The binder covers a patch formed by the last helix of its target, the short tail after it and a neighbouring strand, where hydrophobic side chains lie among glutamates. The target is a general stress protein 17M-like domain-containing protein from Eubacteriales, and the binder is a helical miniprotein of 94 residues.

Target sequence: MAKKIKEIDTVEDLEKLIKKSHKKPVFIFKHDVAKQESEDVFQQYKDFIEENEEDIMSTVVYVREDMEVSDAVEELLEVNHDTPQIILVIEAEVAWDESGNGITTDQLLEVVSEFVGF

Starting binder: SREAFFEGANASFFRILALLKEGRADEAEEVLESLLRRLTAFYLASGSEEMVKRFKWFLKIFKRKFRKKVEAMGLDQEDGRRLEGLVEEVYEAL

Here is the predicted structure of the unmutated complex.
Amino acid sequence: MAKKIKEIDTVEDLEKLIKKSHKKPVFIFKHDVAKQESEDVFQQYKDFIEENEEDIMSTVVYVREDMEVSDAVEELLEVNHDTPQIILVIEAEVAWDESGNGITTDQLLEVVSEFVGF
Amino acid sequence: SREAFFEGANASFFRILALLKEGRADEAEEVLESLLRRLTAFYLASGSEEMVKRFKWFLKIFKRKFRKKVEAMGLDQEDGRRLEGLVEEVYEAL
Repeated sequence: MAKKIKEIDTVEDLEKLIKKSHKKPVFIFKHDVAKQESEDVFQQYKDFIEENEEDIMSTVVYVREDMEVSDAVEELLEVNHDTPQIILVIEAEVAWDESGNGITTDQLLEVVSEFVGF
Repeated sequence: SREAFFEGANASFFRILALLKEGRADEAEEVLESLLRRLTAFYLASGSEEMVKRFKWFLKIFKRKFRKKVEAMGLDQEDGRRLEGLVEEVYEAL
């Protein structure tokens, strides 16, 4: 099944994404491919993207490969680093974030319904 | 349930717009006031700082989407500003 996740691998692209959040809400998933917990949650995120019908931009930062981008997320959005971590950005500010294995497809659908679906 | 609550909130949002389109601004205001009371009760039930922050974000998004709909549907701008003012009053009280 086709899925659309934009990889953010430069600080410049992250800055552009944050600016674009004024027009369209953005999810940023911080993924550590070396952690099984992060892989399990990343599957939940992919399932959410497949099922979601709301207009939100879904992105990923691979924290080990792109440490500079991961650091910039923490600095620019003023969130503590974690993996797995999902961050909802609206109008260049964090509207919601969650970390750990409690992140589920259903939770992401509910968050989008709450902040995006109307 | 949480899902049912936001389904109801979404329905109220679109009902407000429909009432404005019909020139029934006082009724739209009543629907909005009822919605704002329900949202306040929902978000502030726990007393947590996190839920207050989340409520502030919800209100900002709600106001932005409302303003865009008023413009896109060609609704009365004065009615739009009047109802936005109610949202702003709740926001400022947080």

Every structure and every verdict on binding here is computed, not measured. All substitutions are in the binder, and each variant is built from the best design so far and compared with it.

E3, in helix 1, makes no lasting contact, while R64, in helix 3, forms a salt bridge with target E91. Does predicted binding rise after E3R+R64S?

Yes, it rises greatly, and both substitutions are carried forward. R3 forms a salt bridge with target E51 and rests against target L109, while S64 hydrogen-bonds to target E91. Binder F6 and N10 also gain contacts around target S113. Turning an acid into a base beside an acidic surface plausibly anchors helix 1, though neither substitution is tested alone.

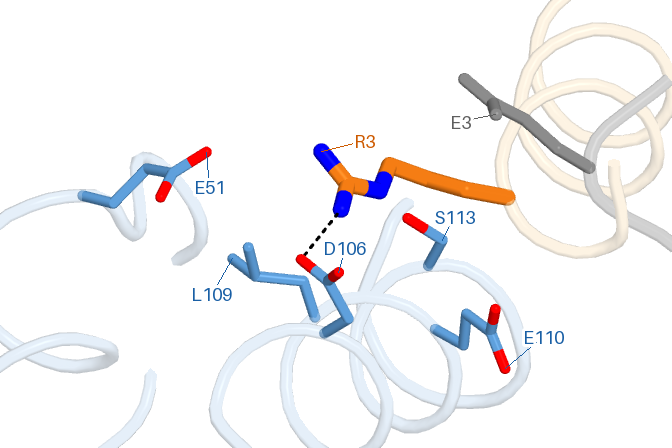
E3R near target E51, L109 and E110, with the old side chain gray, the new one orange and target residues blue. Only one of the repeated predictions is pictured each time, with dashes for its possible hydrogen bonds; the discussion ignores those that don't recur across predictions.

R3 now pairs with target E51, and R54, in helix 3, pairs with target E114 while lying against target F115. Does predicted binding survive R3D+R54M intact?

No, it weakens sharply, and the variant has no reliable placement on the target. Losing positive charges that face glutamates is a likely cause, and aspartate may add repulsion.

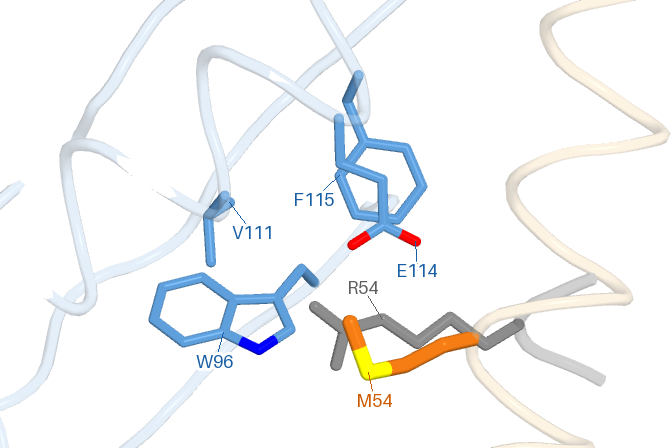
R54M beside target W96, E114 and F115.

Near R54 and its salt bridge to target E114, binder F58 touches target E114, F115 and F118. Where does R54K+F58R land relative to the best design so far?

Far below it in predicted binding, with no dependable model of the complex. Lysine preserves the charge at 54 but changes its reach, and arginine puts a charge where a ring met other rings. Either could be costly.

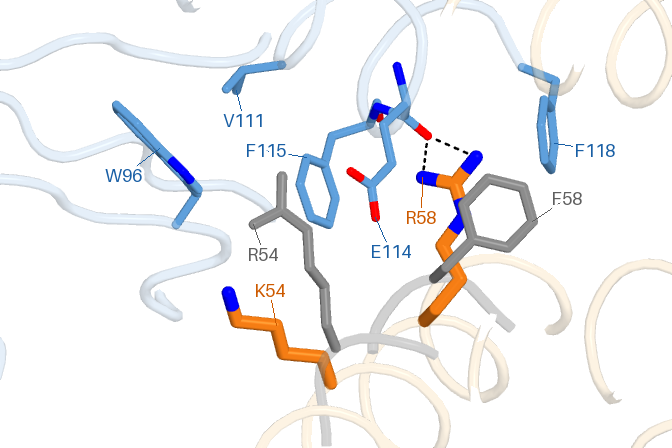
R54K+F58R with target E114, F115 and F118.

F14, in helix 1, touches target F118, as does F58, which also meets target E114 and F115. After F14L+F58A, is the binder predicted to attach better than before?

No, it attaches far less well, and its position is uncertain. Both replacements are hydrophobic but smaller, so they may leave gaps around the target's aromatic side chains.

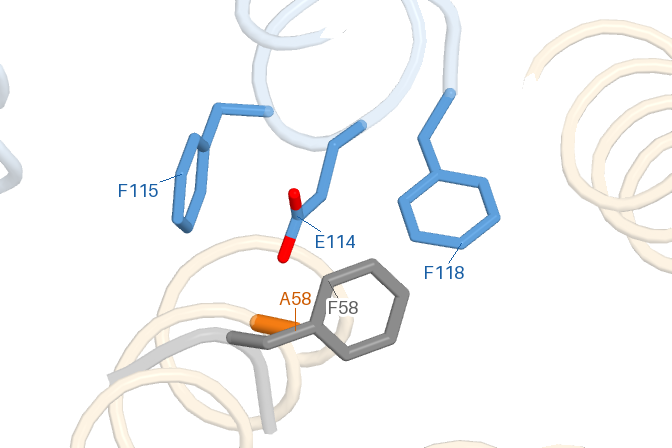
F58A facing target E114, F115 and F118.

Y43, in helix 2, hydrogen-bonds to target E114, and I61, in helix 3, sits against target F115 and F118. Imagine a version differing only by Y43D+I61Y. How would its affinity compare?

Predicted affinity is much lower, and no trustworthy contacts can be read. Aspartate would bring a negative charge toward a glutamate, while tyrosine may be too large for the isoleucine's space.

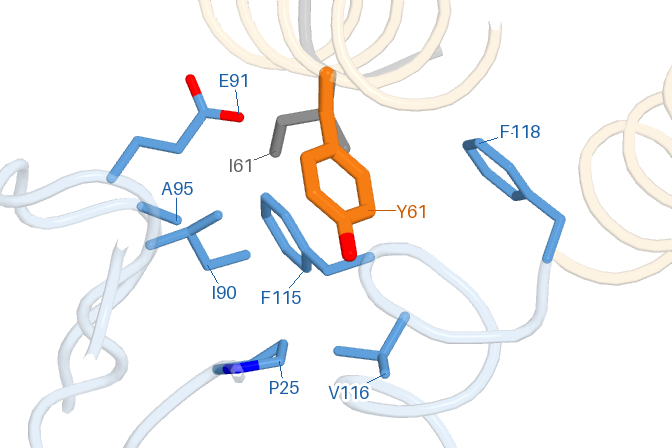
I61Y among target I90, F115 and F118.

In helix 1, F6 lies over target S113 and E114, and F13 touches target F118. Does predicted binding rise after F6Q+F13I?

No, it falls steeply, leaving no convincing bound arrangement. Removing these rings may deprive helix 1 of a broad packing surface, though the loss need not be shared equally between them.

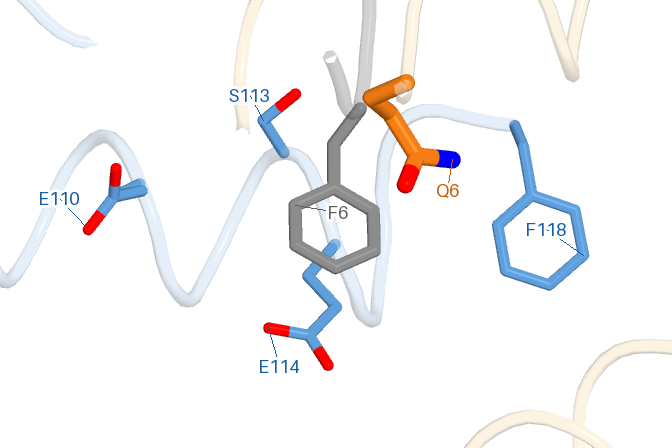
F6Q near target E110, S113 and E114.

F13 meets target F118 from helix 1, while F58 meets target E114, F115 and F118 from helix 3. Does predicted binding survive F13K+F58Y intact?

Yes, and it improves, so both substitutions are kept. K13 still touches target F118, and Y58 stays against target E114 and F115. Target F118 trades partners, losing binder N10, I61 and position 58 while gaining binder L17 and K69. Tyrosine retains a ring and lysine has a long nonpolar stem, so together they may preserve packing while letting the target's tail settle more favorably.

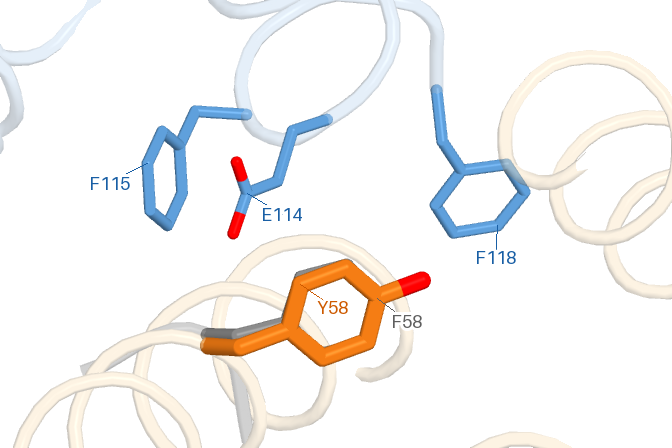
F58Y beside target E114, F115 and F118.

I61 now contacts target I90 and F115. K65, a turn further along, hydrogen-bonds to the backbone of target F115 and V116 and leans on target F118. Where does I61F+K65L land relative to the best design so far?

Below it in predicted binding. F61 touches target I90 and A95 but leaves target F115, and L65 retains only the contact with target F118. Leucine's side chain cannot donate hydrogen bonds, which may explain the decline along with the shifted packing at 61.

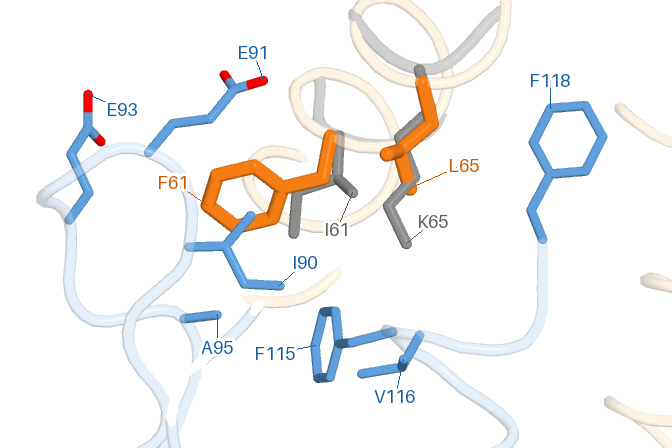
I61F+K65L with target I90, A95, F115, V116 and F118.

L17, in helix 1, rests on target F118, and Y43 hydrogen-bonds to target E114. Can you say whether the modelled binder attaches better after L17V+Y43R?

It is predicted to attach far less well, and cannot be placed with confidence. Valine may fall short of the target's tail. Arginine has a suitable charge for a glutamate, but perhaps not the shape to replace tyrosine.

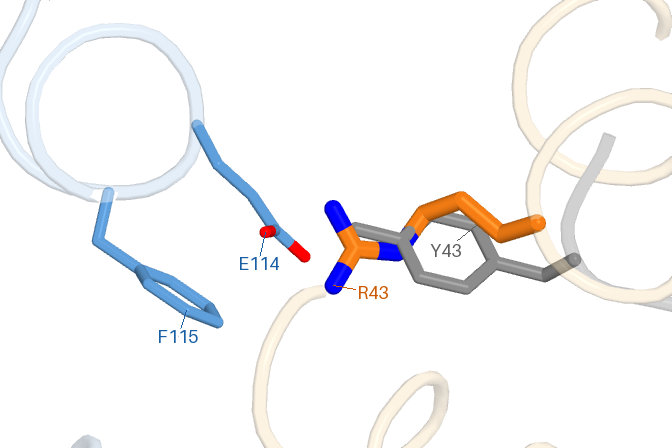
Y43R near target E114 and F115, with the variant laid onto the earlier design's pose.

R54 pairs with target E114, I61 touches target I90, and both contact target F115. Suppose only R54N+I61W is changed. How would affinity compare?

Computed affinity is much lower, and the binding geometry is unresolved. Asparagine is short and neutral, so it cannot supply the salt bridge, and tryptophan may crowd the hydrophobic patch.

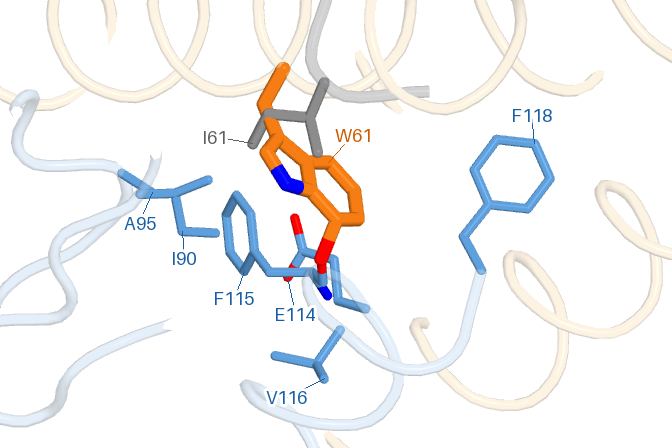
I61W among target I90, A95 and F115.

F14 lies against target F118, while R54 engages target E114 and F115. Does predicted binding rise after F14K+R54K?

No, it falls. K14 still reaches target F118, but K54 has no stable partner. Binder Y58 and I61 lose target F115, and binder K68 loses a salt bridge to target E91, although some packing appears elsewhere. Positive charge alone seems insufficient at 54, where arginine's longer reach and flat tip may matter. The loss of the ring at 14 could also contribute.

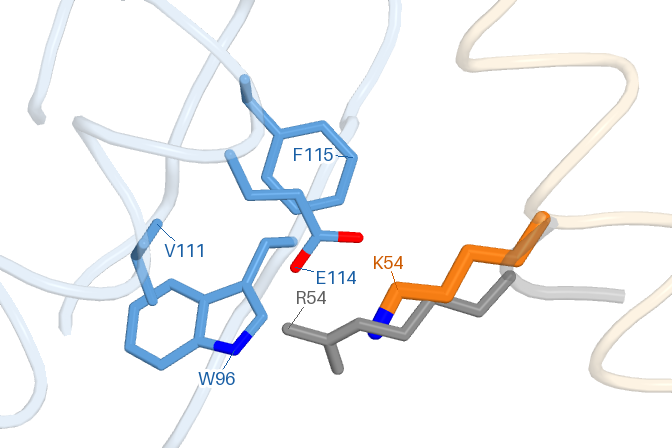
R54K beside target W96, E114 and F115.

At the start of helix 1, R2 touches target E110, and R3 pairs with target E51 while contacting target L109. Does predicted binding survive R2N+R3K intact?

Yes, it is about the same, and the best design so far is retained. N2 still touches target E110, and K3 lies against target L109 and E110 without the salt bridge. That particular bridge therefore looks dispensable, at least while position 3 stays positive.

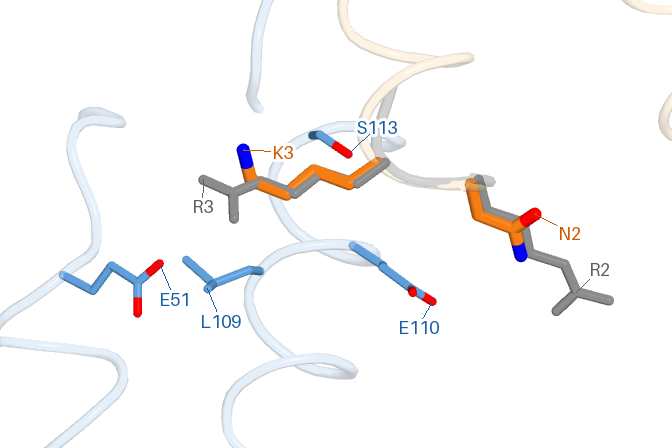
R2N+R3K near target E51, L109 and E110.

K65 holds the backbone of target F115 and V116 and touches target F118. K68, also in helix 3, hydrogen-bonds to the backbone of target H22 and pairs with target E91. Where does K65M+K68N land relative to the best design so far?

Far below it in predicted binding. M65 keeps its contact with target F118, and binder F66 joins it, but N68 makes no lasting contact. The added packing apparently cannot replace the lysines' polar bonds. This fits the earlier variant containing K65L, although neither isolates position 65.

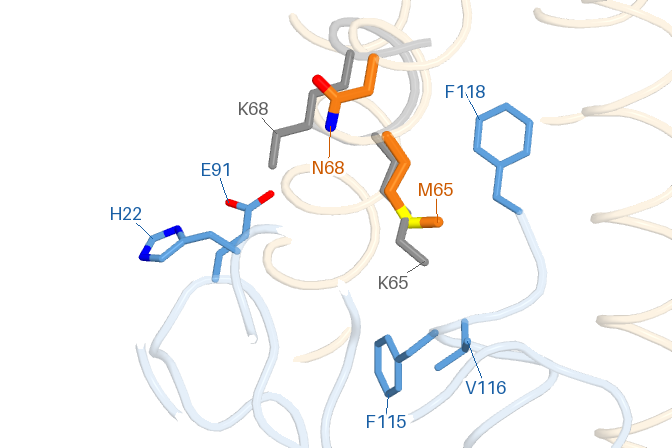
K65M+K68N with target H22, E91, F115, V116 and F118.

W57, in helix 3, spreads over target strand residues E93, V94 and A95, touches target F115 and hydrogen-bonds to the backbone of target A95. After W57M, is the binder expected to attach better than before?

Yes, far better in the prediction, and M57 is carried forward. Methionine touches only target A95, so the contacts do not explain the gain, even though it belongs to this substitution alone. Perhaps a slimmer, flexible side chain lets helix 3 sit more comfortably against the strand.

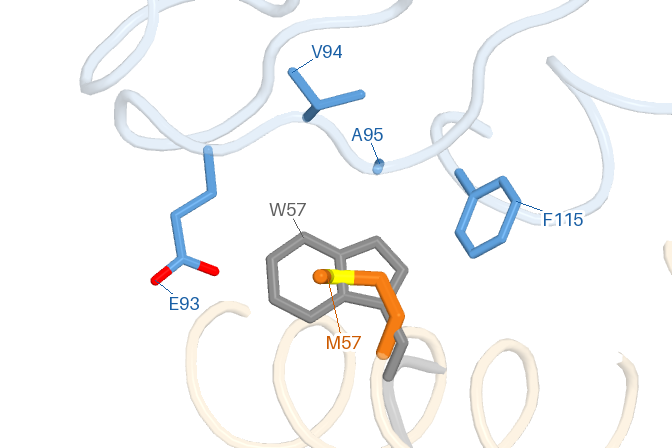
W57M against target E93, V94, A95 and F115.

R54 forms its salt bridge with target E114, Y58 lies against that glutamate, and both touch target F115. Imagine a version differing only by R54F+Y58Q. How would its affinity compare?

Predicted affinity is much lower, with no credible bound position. The likely cost is the removal of the charge at 54, the ring at 58, or both.

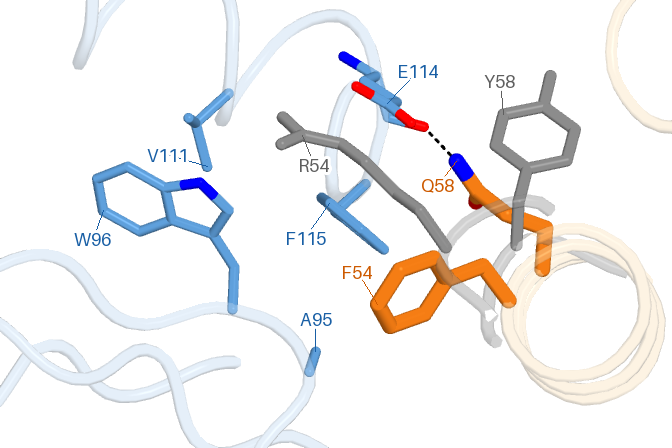
R54F+Y58Q near target W96, E114 and F115.

R2 rests against target E110 without a salt bridge. Does predicted binding rise after R2D?

No, it stays about level, and the substitution is not kept. D2 places a negative charge close to target E110 at no evident cost, possibly because water and a mobile helix end soften the repulsion.

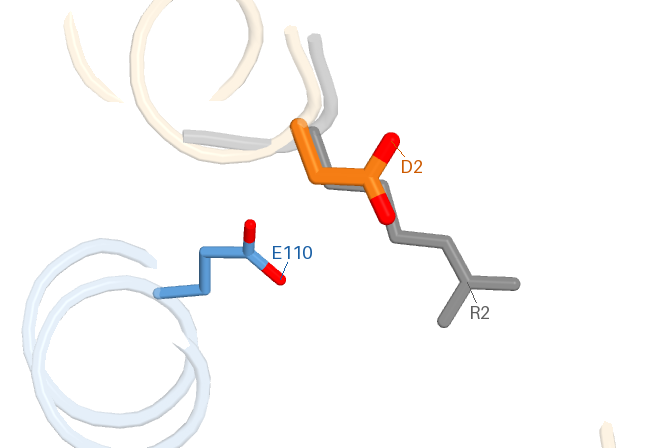
R2D beside target E110.

M57 touches target A95, while K68 bonds to target E91 and the backbone of target H22. Does predicted binding survive M57W+K68N intact?

No, it weakens greatly. W57 regains its broad contacts and its hydrogen bond to the strand, while N68 loses both of the lysine's partners. Undoing W57M could account for a large drop by itself, so the cost of K68N remains uncertain.

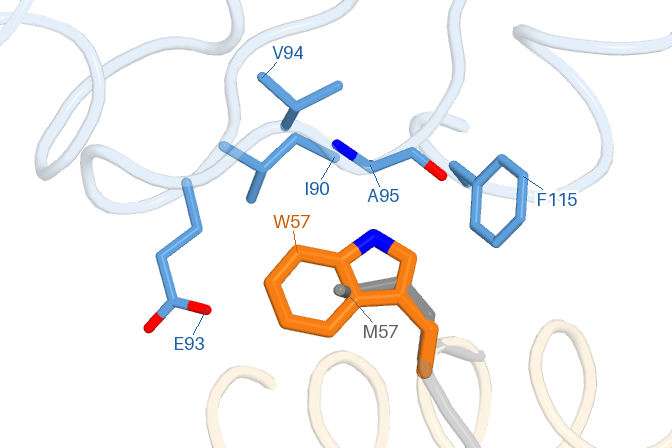
M57W against target E93, V94, A95 and F115.

The best design overall carries E3R+F13K+W57M+F58Y+R64S. It is predicted to bind far better than the start, and its interface is modelled with confidence.

Final binder: SRRAFFEGANASKFRILALLKEGRADEAEEVLESLLRRLTAFYLASGSEEMVKRFKMYLKIFKSKFRKKVEAMGLDQEDGRRLEGLVEEVYEAL

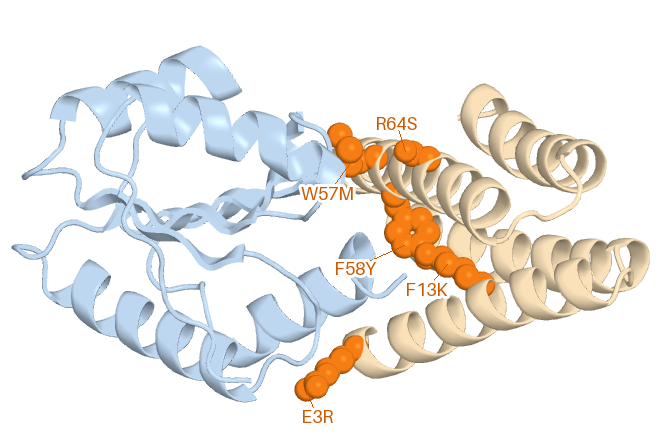
The final complex, with the target pale blue, the binder pale orange and side chains that differ from the start as orange spheres.

The predictions favor a binder that grips target E114 and F115 and surrounds target F118. On the binder, that means arginine at 54 and tyrosine at 43 to bond with the glutamate, an aromatic ring at 58, and a compact hydrophobic residue such as isoleucine at 61. Binder F14, L17 and F62, with lysines at 13, 65 and 69, enclose the target's terminal ring, while binder F6 and N10 lie against the end of its last helix. At 57, methionine is clearly preferred to tryptophan despite touching less of the target.

Around this center, the predictions favor a positive residue at binder position 3, lysines at 60 and 68 facing target E93 and E91, and a donor at 65 for the target's backbone. Serine is accommodated at 64, and position 2 accepts either charge. They argue against replacing R54, even with lysine, removing the ring at 58, placing bulky aromatics at 61, or making 65 purely hydrophobic. Most of these preferences come from paired substitutions, so they are less certain than those at 2 and 57.